Our target is a ribosome-associated protein of the HPF/RaiA family from Solimonas, and the sequence here may be just one domain of it. The site lies near its N-terminus, along a β-strand and the stretch that follows.

Target sequence: MLQPLQMTFRNLEPSPALETRIRKFAERIDRFYGAIVGCRVVVDRQNGGASPQGLYRASVDLRLPGASIASTRSRGGQHAHEDPYVAVRNAFDAITRLLESHARRQRRPASRRIAAA

We start from this nanobody: QVQLVESGGGVVQPGRSLRLSCAASGSISSFNLIGWYRQAPGKQRELVASILIFYDEINYADSVKGRFTISRDNSKNTMYLQMNSLKPEDTAVYYCYAELERRLSPGTYRITDYWGQGTQVTVSS

Predicted starting complex, target first:
């Protein structure tokens, strides 16, 4: 990515393990979709009625050349969960589907070859 | 830990004015965003006015534009809401709000929301 990954943790103290998981997801999408300019991940802790630990919601925003996509624009991409790791996985699953749809509309042979280490 | 304390609420007749104050226990200029929210009975809490500190950008809800003015005094660590031409629809509990952003490491941030206790504003004829 041209810009470093940005992570924001709203109303929670992140663990090193959670930060590492987010970086791994971001590195994976960057490796396969080489045109990503920037990535912003937000993890937000909210009170849940039945859960004393609260609920977590995650979102992923990608900046692409000439476009932006956000996981919250996908159905199910806004679901809160009691496990922050699941919330993060759901957000990355949603953004991956949106990125794949965007890539099909922007098909260019050269851009698919950028993902060399 | 930041504490926010509101004052200045009360009962007033339509057309009158009130000035709300919010004193912060820390430097007000260190926040990402400061502002006022309100909640009427049976309704969701809504934004009234805010200041994005880094951009010095002020935003108002459409329902209060031209009547309310948000301001701050950094030397007193206090923000204000001047409410003019009050209407019965302005009746609500008003909450002072501050958002503190801290950088944990390059590219990694923590955001903490701070809320005041709320002050009642009642506009009735």
């Amino acid at each position: 990515m041209l810009q470093p990954l940005q992570m924001t943790f709203r109303n929670l103290e992140p663990s090193p393990a959670l930060e590492t998981r987010i970086r791994k997801f971001a590195e994976r999408i960057d490796r396969f979709y080489g045109a990503i300019v920037g990535c912003r991940v937000v993890v937000d802790r909210q009170n849940g009625g039945a859960s004393p630990q609260g609920l977590y919601r995650a979102s992923v925003d990608l900046r692409l050349p000439g476009a932006s996509i956000a996981s919250t624009r996908s159905r199910g991409g806004q679901h809160a969960h009691e496990d922050p790791y699941v919330a993060v996985r759901n957000a990355f699953d949603a953004i991956t589907r949106l990125l794949e749809s965007h890539a099909r509309r922007q098909r260019r042979p050269a851009s698919r070859r950028i993902a060399a280490a | 830990q930041v504490q926010l304390v509101e004052s200045g609420g009360g009962v007033v007749q339509p057309g009158r004015s009130l000035r709300l104050s919010c004193a912060a226990s820390g430097s007000i200029s260190s926040f990402n965003l400061i502002g006022w929210y309100r909640q009427a009975p049976g309704k969701q809490r809504e934004l009234v006015a805010s200041i994005l500190i880094f951009y010095d950008e002020i935003n108002y809800a459409d329902s209060v534009k031209g009547r309310f003015t948000i301001s701050r005094d950094n030397s007193k660590n206090t923000m204000y809401l001047q409410m003019n031409s009050l209407k019965p629809e302005d009746t609500a509990v008003y909450y002072c709000y501050a958002e503190l952003e801290r950088r944990l490491s390059p590219g990694t941030y923590r955001i903490t929301d701070y809320w005041g206790q709320g002050t009642q504003v009642t506009v009735s004829s």

Residues are numbered sequentially along each chain, not by an antibody scheme. Every structure and every effect on binding comes from computation rather than measurement.

The nanobody engages through CDR3, whose Gly107, Tyr109 and Ile111 pair backbone to backbone with the target's Met7, Phe9 and Asn11. Its Glu99 and Asp113 both form salt bridges with the target's Arg10. Each round makes replacements in the nanobody and is compared with the running best.

## Round 1: Arg110Tyr

We begin with Arg110Tyr. The nanobody's arginine lies against the target's Glu13 and forms a salt bridge with it.

Predicted affinity rises, and this becomes the running best. The tyrosine gives up Glu13, packs against the target's Phe9 and Pro14, and hydrogen bonds to Glu19 and the backbone of Ser15. A ring settled on nonpolar surface is probably worth more here than an exposed ion pair.

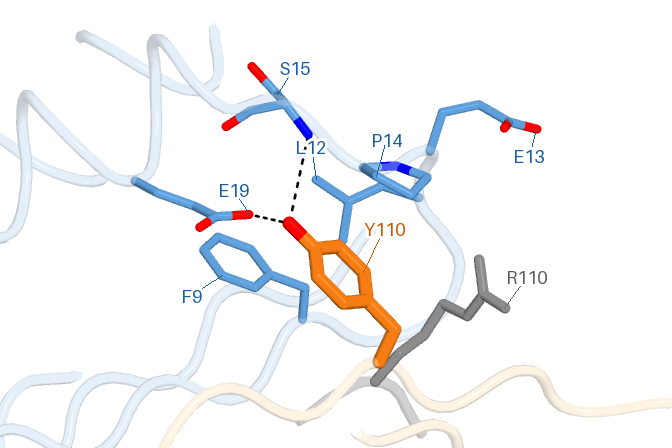
Arg110Tyr near the target's Phe9, Glu13, Pro14, Ser15 and Glu19, with the old side chain gray, the new one orange and target residues blue. Here and below, any dashes link polar atoms that lie close in one sampled model; the text goes by what most predictions agree on, which may be fewer bonds.

## Round 2: Thr112Leu

Next is Thr112Leu, at a threonine that only grazes the target's Asn11.

The variant ranks far lower and is dropped. No reliable binding pose emerges. The threonine's slight contact does not explain so large a loss, though it may help shape CDR3.

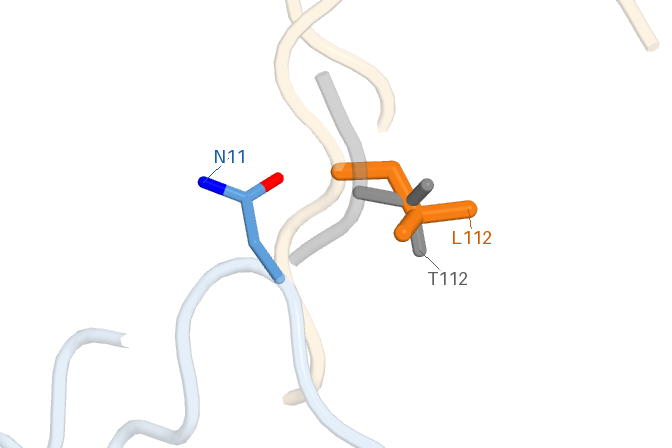
Thr112Leu beside the target's Asn11.

## Round 3: Positions 109, 110, 111 and 113

Here Tyr109Leu, Tyr110Asp, Ile111Pro and Asp113Ser come together. Tyr109 and Ile111 pair with the target strand and lean on its Thr8, with Ile111 also touching Arg10. Tyr110 covers the target's Phe9 and Pro14, while Asp113 holds its Arg10 and Asn11.

This design is far inferior by the score, so we discard it. The complex cannot be modelled with confidence. Proline lacks the amide hydrogen used in strand pairing, and a ring and a salt bridge partner go too, but we cannot divide the blame.

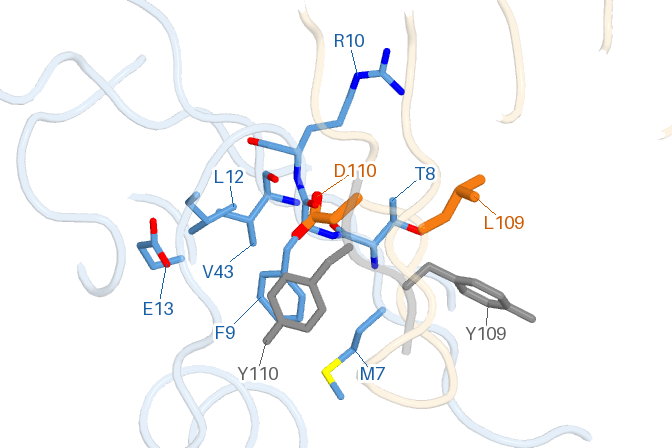
Tyr109Leu and Tyr110Asp, laid onto the earlier design's pose, near the target's Met7, Thr8, Phe9 and Glu13.

## Round 4: Tyr110His

Tyr110His replaces the ring that rests on the target's Phe9 and Pro14 and reaches its Ser15 and Glu19.

It ranks worse, and tyrosine stays. Histidine makes only a hydrogen bond to the backbone of the target's Leu12. Its smaller, more polar ring seems a poor match for the nonpolar patch.

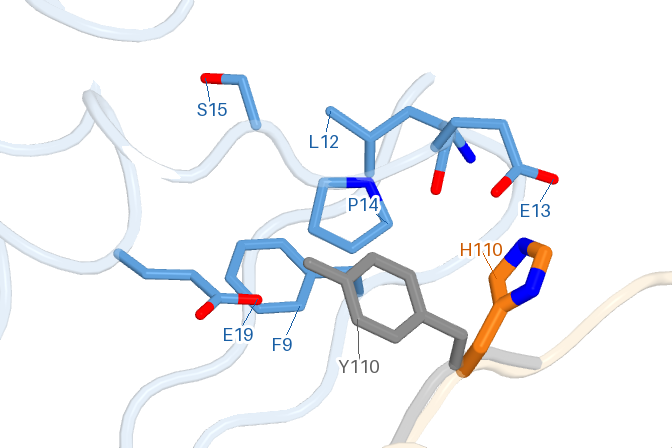
Tyr110His among the target's Phe9, Leu12, Pro14, Ser15 and Glu19.

## Round 5: Positions 31, 52, 108 and 109

Now we combine Phe31Leu, Leu52Lys, Thr108Val and Tyr109Pro. Phe31 in CDR1 and Leu52 in CDR2 have no consistent contact with the target. Thr108 sits against the target's Phe9, and the backbone of Tyr109 bonds to its Met7 and Phe9.

Predicted affinity falls sharply, and none of this is kept. There is no trustworthy pose to inspect. A proline within the paired strand is the natural suspect, although this round does not isolate it.

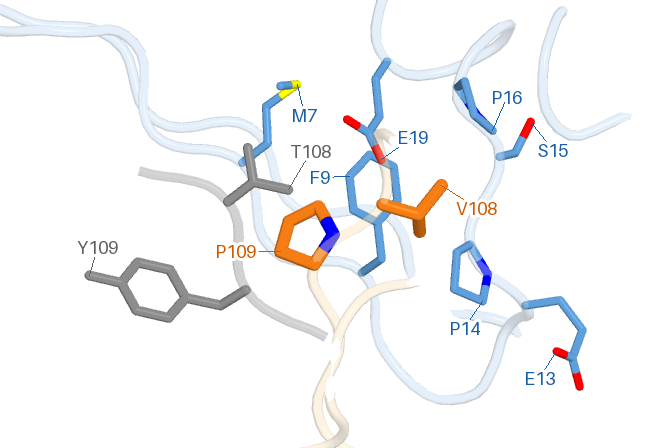
Tyr109Pro and Thr108Val, laid onto the earlier design's pose, near the target's Met7, Phe9 and Glu19.

## Round 6: Tyr109Phe

Tyr109Phe removes the hydroxyl from a residue whose ring lies on the target's Thr8 and whose backbone pairs with its Met7 and Phe9.

The variant ranks lower and is set aside. Phenylalanine keeps all those contacts, so they do not account for the difference. Perhaps a wholly nonpolar ring is less comfortable at this spot.

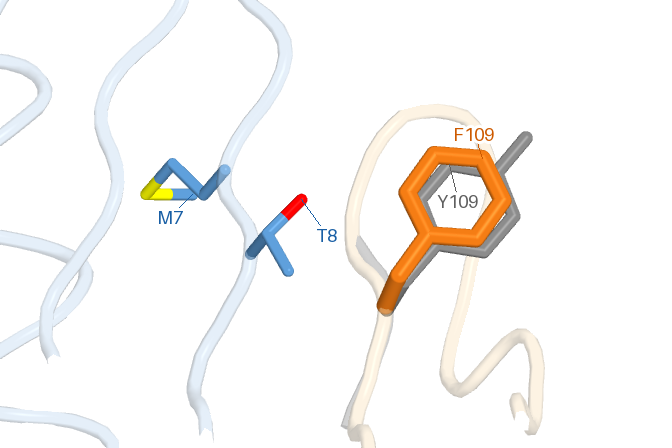
Tyr109Phe beside the target's Met7 and Thr8.

## Round 7: Tyr109Thr

Tyr109Thr puts a small, β-branched residue in place of that same tyrosine, with its strand pairing and its contact with the target's Thr8.

The result is superior by the score and becomes the running best. Threonine keeps the backbone bonds to the target's Met7 and Phe9 but lets go of Thr8. The position seems to work mainly through its backbone, and threonine favors the extended shape of a strand.

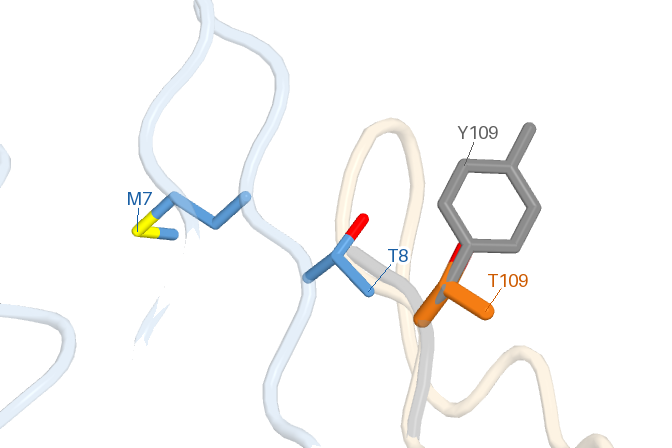
Tyr109Thr next to the target's Met7 and Thr8.

## Round 8: Tyr110Arg

With Thr109 in place, Tyr110Arg restores the original residue. The outgoing tyrosine touches the target's Phe9, Pro14, Ser15 and Glu19.

This replacement is expected to reduce affinity, so we keep tyrosine. Arginine regains its salt bridge to the target's Glu13 but makes none of the ring's contacts. That supports our reading of the opening round.

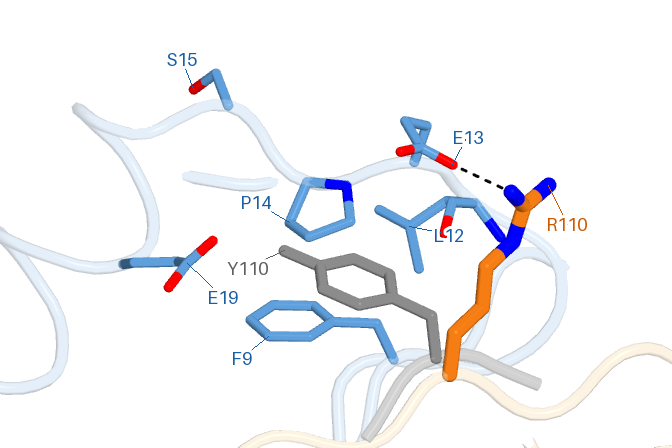
Tyr110Arg with the target's Phe9, Glu13, Pro14 and Glu19.

## Round 9: Ile111Trp

We turn to Ile111Trp. The isoleucine nestles against the target's Thr8 and Arg10, and its backbone pairs with Phe9 and Asn11.

The design ranks far worse and is rejected. Tryptophan preserves the pairing and still touches Arg10, but the Thr8 contact goes, as does the salt bridge from the nanobody's Glu99 to Arg10. The bulky ring probably disturbs the arrangement around that arginine.

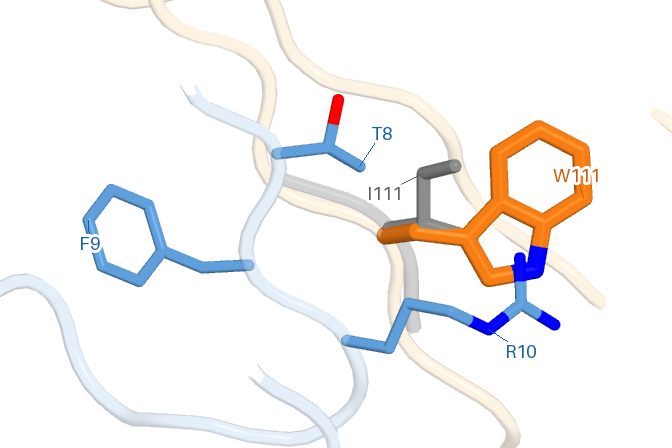
Ile111Trp against the target's Thr8, Phe9 and Arg10.

## Round 10: Thr112Tyr

Thr112Tyr brings a large ring to the threonine that brushes the target's Asn11.

The ranking is essentially unchanged, and threonine remains. Tyrosine packs against Asn11 and hydrogen bonds to the backbone of the target's Leu12, with no net gain. Since it is tolerated, size alone cannot explain what happened with leucine.

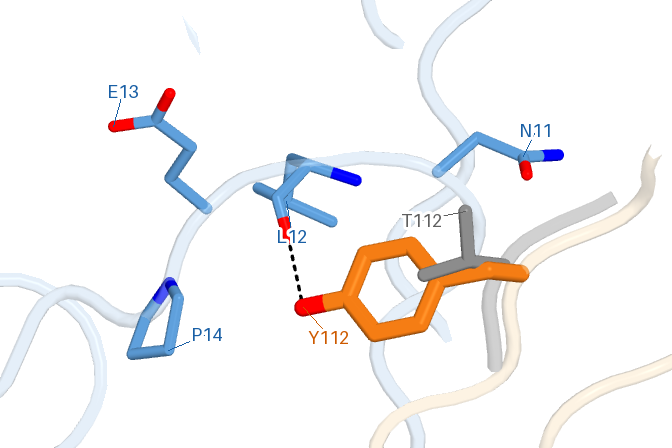
Thr112Tyr near the target's Asn11 and Leu12.

## Round 11: Ile111Glu

Ile111Glu introduces a negative charge where isoleucine rests on the target's Thr8 and Arg10.

Predicted affinity falls steeply, and the running best stands. No dependable pose is found, despite the opposite charge on Arg10. Taken with tryptophan, this suggests a need for a moderately sized hydrophobic side chain that sits well in a strand.

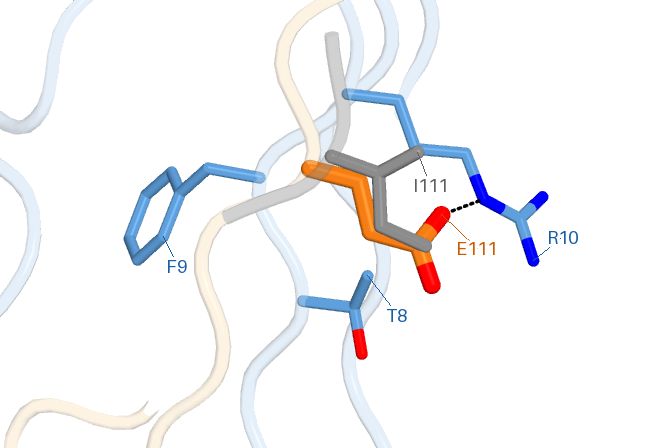
Ile111Glu by the target's Thr8, Phe9 and Arg10.

## Round 12: Positions 54, 55, 56 and 108

This round joins Phe54Lys, Tyr55Thr and Asp56Gly in CDR2 with Thr108Val in CDR3. The CDR2 residues make no lasting contact with the target, while Thr108 lies against its Phe9.

The combination ranks higher, and all four replacements enter the running best. Valine keeps the Phe9 contact and also packs against the target's Glu19, while the new CDR2 residues still have no steady partner. A more hydrophobic side chain of the same shape may fit better at 108, but removing aromatics from CDR2 could matter too. We cannot credit any one replacement.

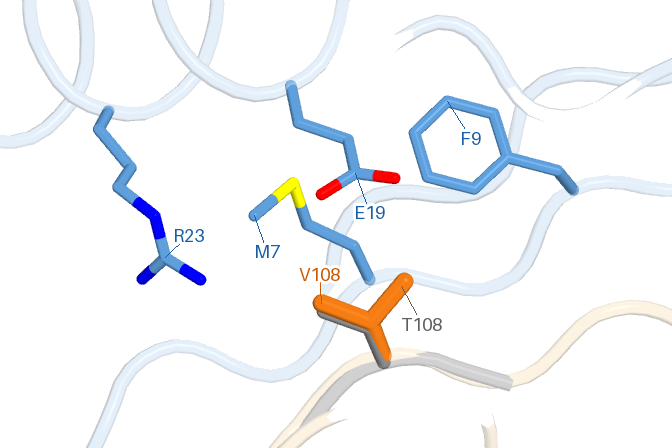
Thr108Val near the target's Met7, Phe9, Glu19 and Arg23.

## Round 13: Leu104Asn

Leu104Asn makes a polar residue of the leucine that leans on the target's Pro14.

The variant ranks about level, and leucine is retained. Asparagine only skims Pro14, so the leucine's packing apparently contributes little.

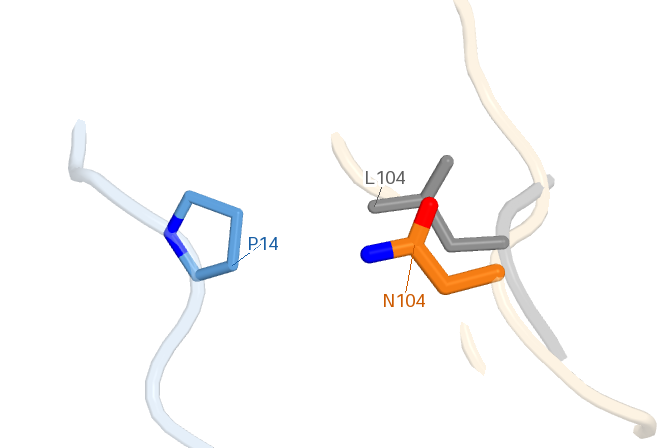
Leu104Asn beside the target's Pro14.

## Round 14: Ser105Asn

One position along, Ser105Asn alters a serine in glancing contact with the target's Glu19.

Predicted affinity holds roughly steady, and we stay with serine. Asparagine's contact with Glu19 is just as faint, as we might expect at the edge of the interface.

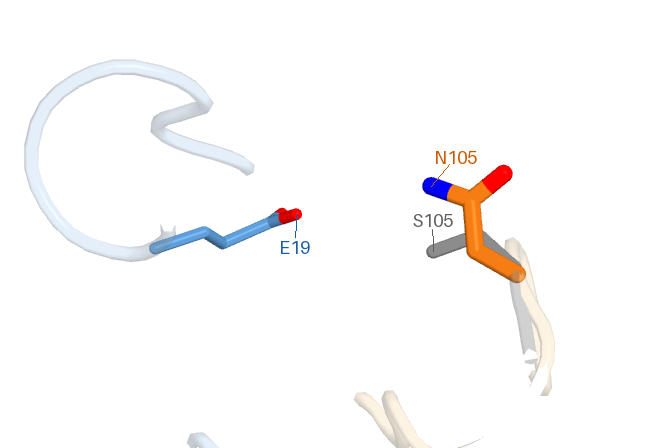
Ser105Asn beside the target's Glu19.

## Round 15: Thr112Ile

Thr112Ile keeps the β-branch but removes the hydroxyl of the threonine that lightly touches the target's Asn11.

It is inferior by the score and goes no further. Isoleucine hardly reaches Asn11 either, but the nanobody's Tyr110 now packs on the target's Leu12 and Glu13 and loses its hydrogen bonds to Ser15 and Glu19. Those bonds need not be the cause. Across position 112, threonine and tyrosine fare better than leucine and isoleucine, suggesting that a polar group helps there.

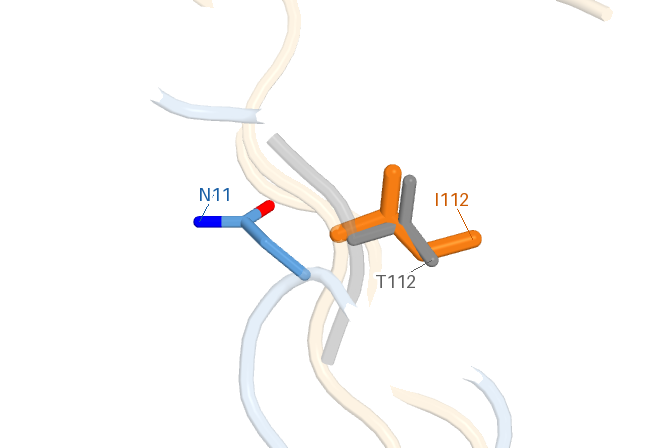
Thr112Ile next to the target's Asn11.

## Round 16: Tyr110Phe

Tyr110Phe takes the hydroxyl off the tyrosine that packs on the target's Phe9 and Pro14 and hydrogen bonds to its Ser15 and Glu19.

The two designs rank about equally, so tyrosine carries on. Phenylalanine keeps the packing and loses the hydrogen bonds. Alongside histidine and arginine, this points to the hydrophobic ring as the main source of tyrosine's advantage.

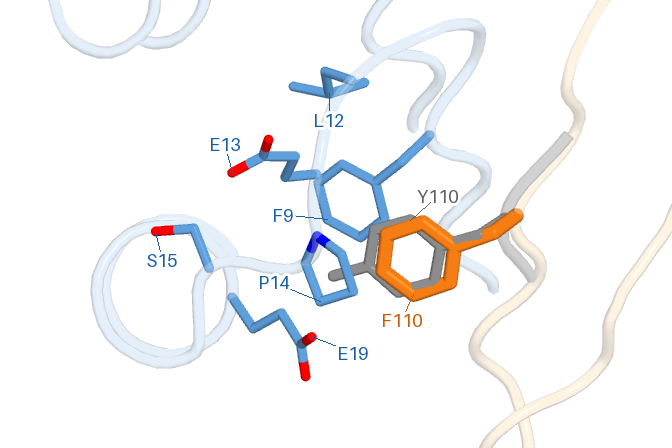
Tyr110Phe among the target's Phe9, Pro14, Ser15 and Glu19.

## Round 17: Asp113Tyr

Asp113Tyr replaces an aspartate that forms a salt bridge with the target's Arg10. It also packs against the target's Asn11 and bonds to it through both side chain and backbone.

We expect this to reduce affinity, and aspartate is kept. Tyrosine lies against Arg10 and Asn11, but only its backbone hydrogen bond survives. The nanobody's Glu99 and Ile111 also lose hold of Arg10, while Tyr110 gains contact with the target's Glu13. The aspartate probably helps position Arg10 for its other partners.

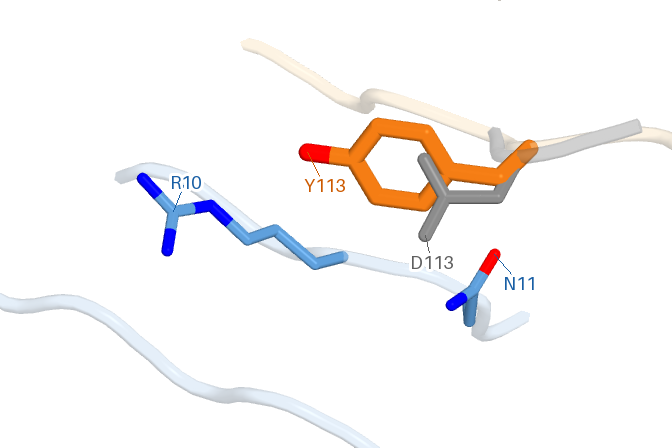
Asp113Tyr with the target's Arg10 and Asn11.

## Round 18: Positions 99, 110, 111 and 113

Here we make Glu99Arg, Tyr110Leu, Ile111Leu and Asp113Gly. Glu99 and Asp113 are the acidic partners of the target's Arg10, Tyr110 covers its Phe9 and Pro14, and Ile111 rests on its Thr8 and Arg10.

The variant ranks far lower and is not adopted. The pose shifts, and Arg99 finds no stable partner. Leu110 touches only Phe9, Gly113 retains just the backbone bond to Asn11, and Leu111 reproduces the isoleucine's contacts. Losing the acids around Arg10 is a plausible cause, though the replacements cannot be judged separately.

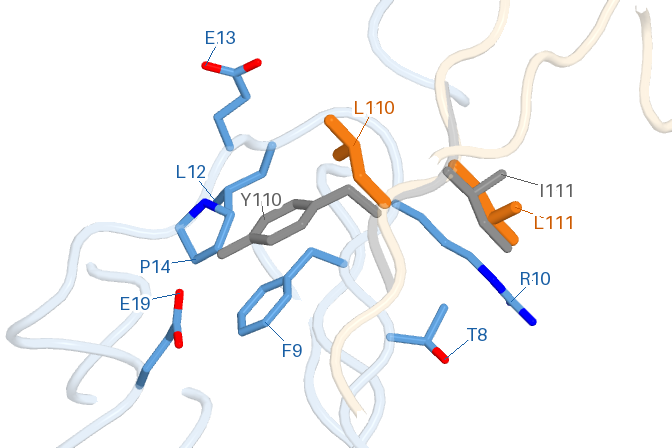
Ile111Leu and Tyr110Leu near the target's Thr8, Phe9, Arg10 and Pro14.

## What this target wants

The best design overall comes from round 12 and carries Phe54Lys, Tyr55Thr, Asp56Gly, Thr108Val, Tyr109Thr and Arg110Tyr. It ranks far better than the start, and its predicted interface is moderately confident.

Final sequence: QVQLVESGGGVVQPGRSLRLSCAASGSISSFNLIGWYRQAPGKQRELVASILIKTGEINYADSVKGRFTISRDNSKNTMYLQMNSLKPEDTAVYYCYAELERRLSPGVTYITDYWGQGTQVTVSS

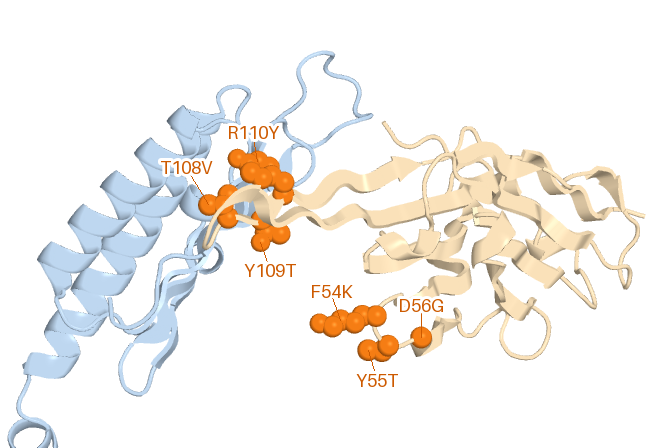
The whole final complex, with the target pale blue, the nanobody pale orange and the side chains that differ from the start as orange spheres.

The predictions favor a CDR3 that pairs as a strand with the target's Met7, Phe9 and Asn11 through nanobody positions 107, 109 and 111. Threonine is preferred to an aromatic at 109. Position 110 wants tyrosine or phenylalanine over the target's Phe9 and Pro14, and 111 wants isoleucine against its Thr8 and Arg10. The favored designs keep Glu99 and Asp113 as acidic partners for Arg10. Valine at 108 fits, though its benefit is not separated from the CDR2 replacements, and positions 104 and 105 each tolerate asparagine.

The same predictions argue against arginine or histidine at 110, tryptophan or glutamate at 111, leucine or isoleucine at 112, and tyrosine at 113. Proline in the paired strand also looks best avoided, although it appears only alongside other replacements.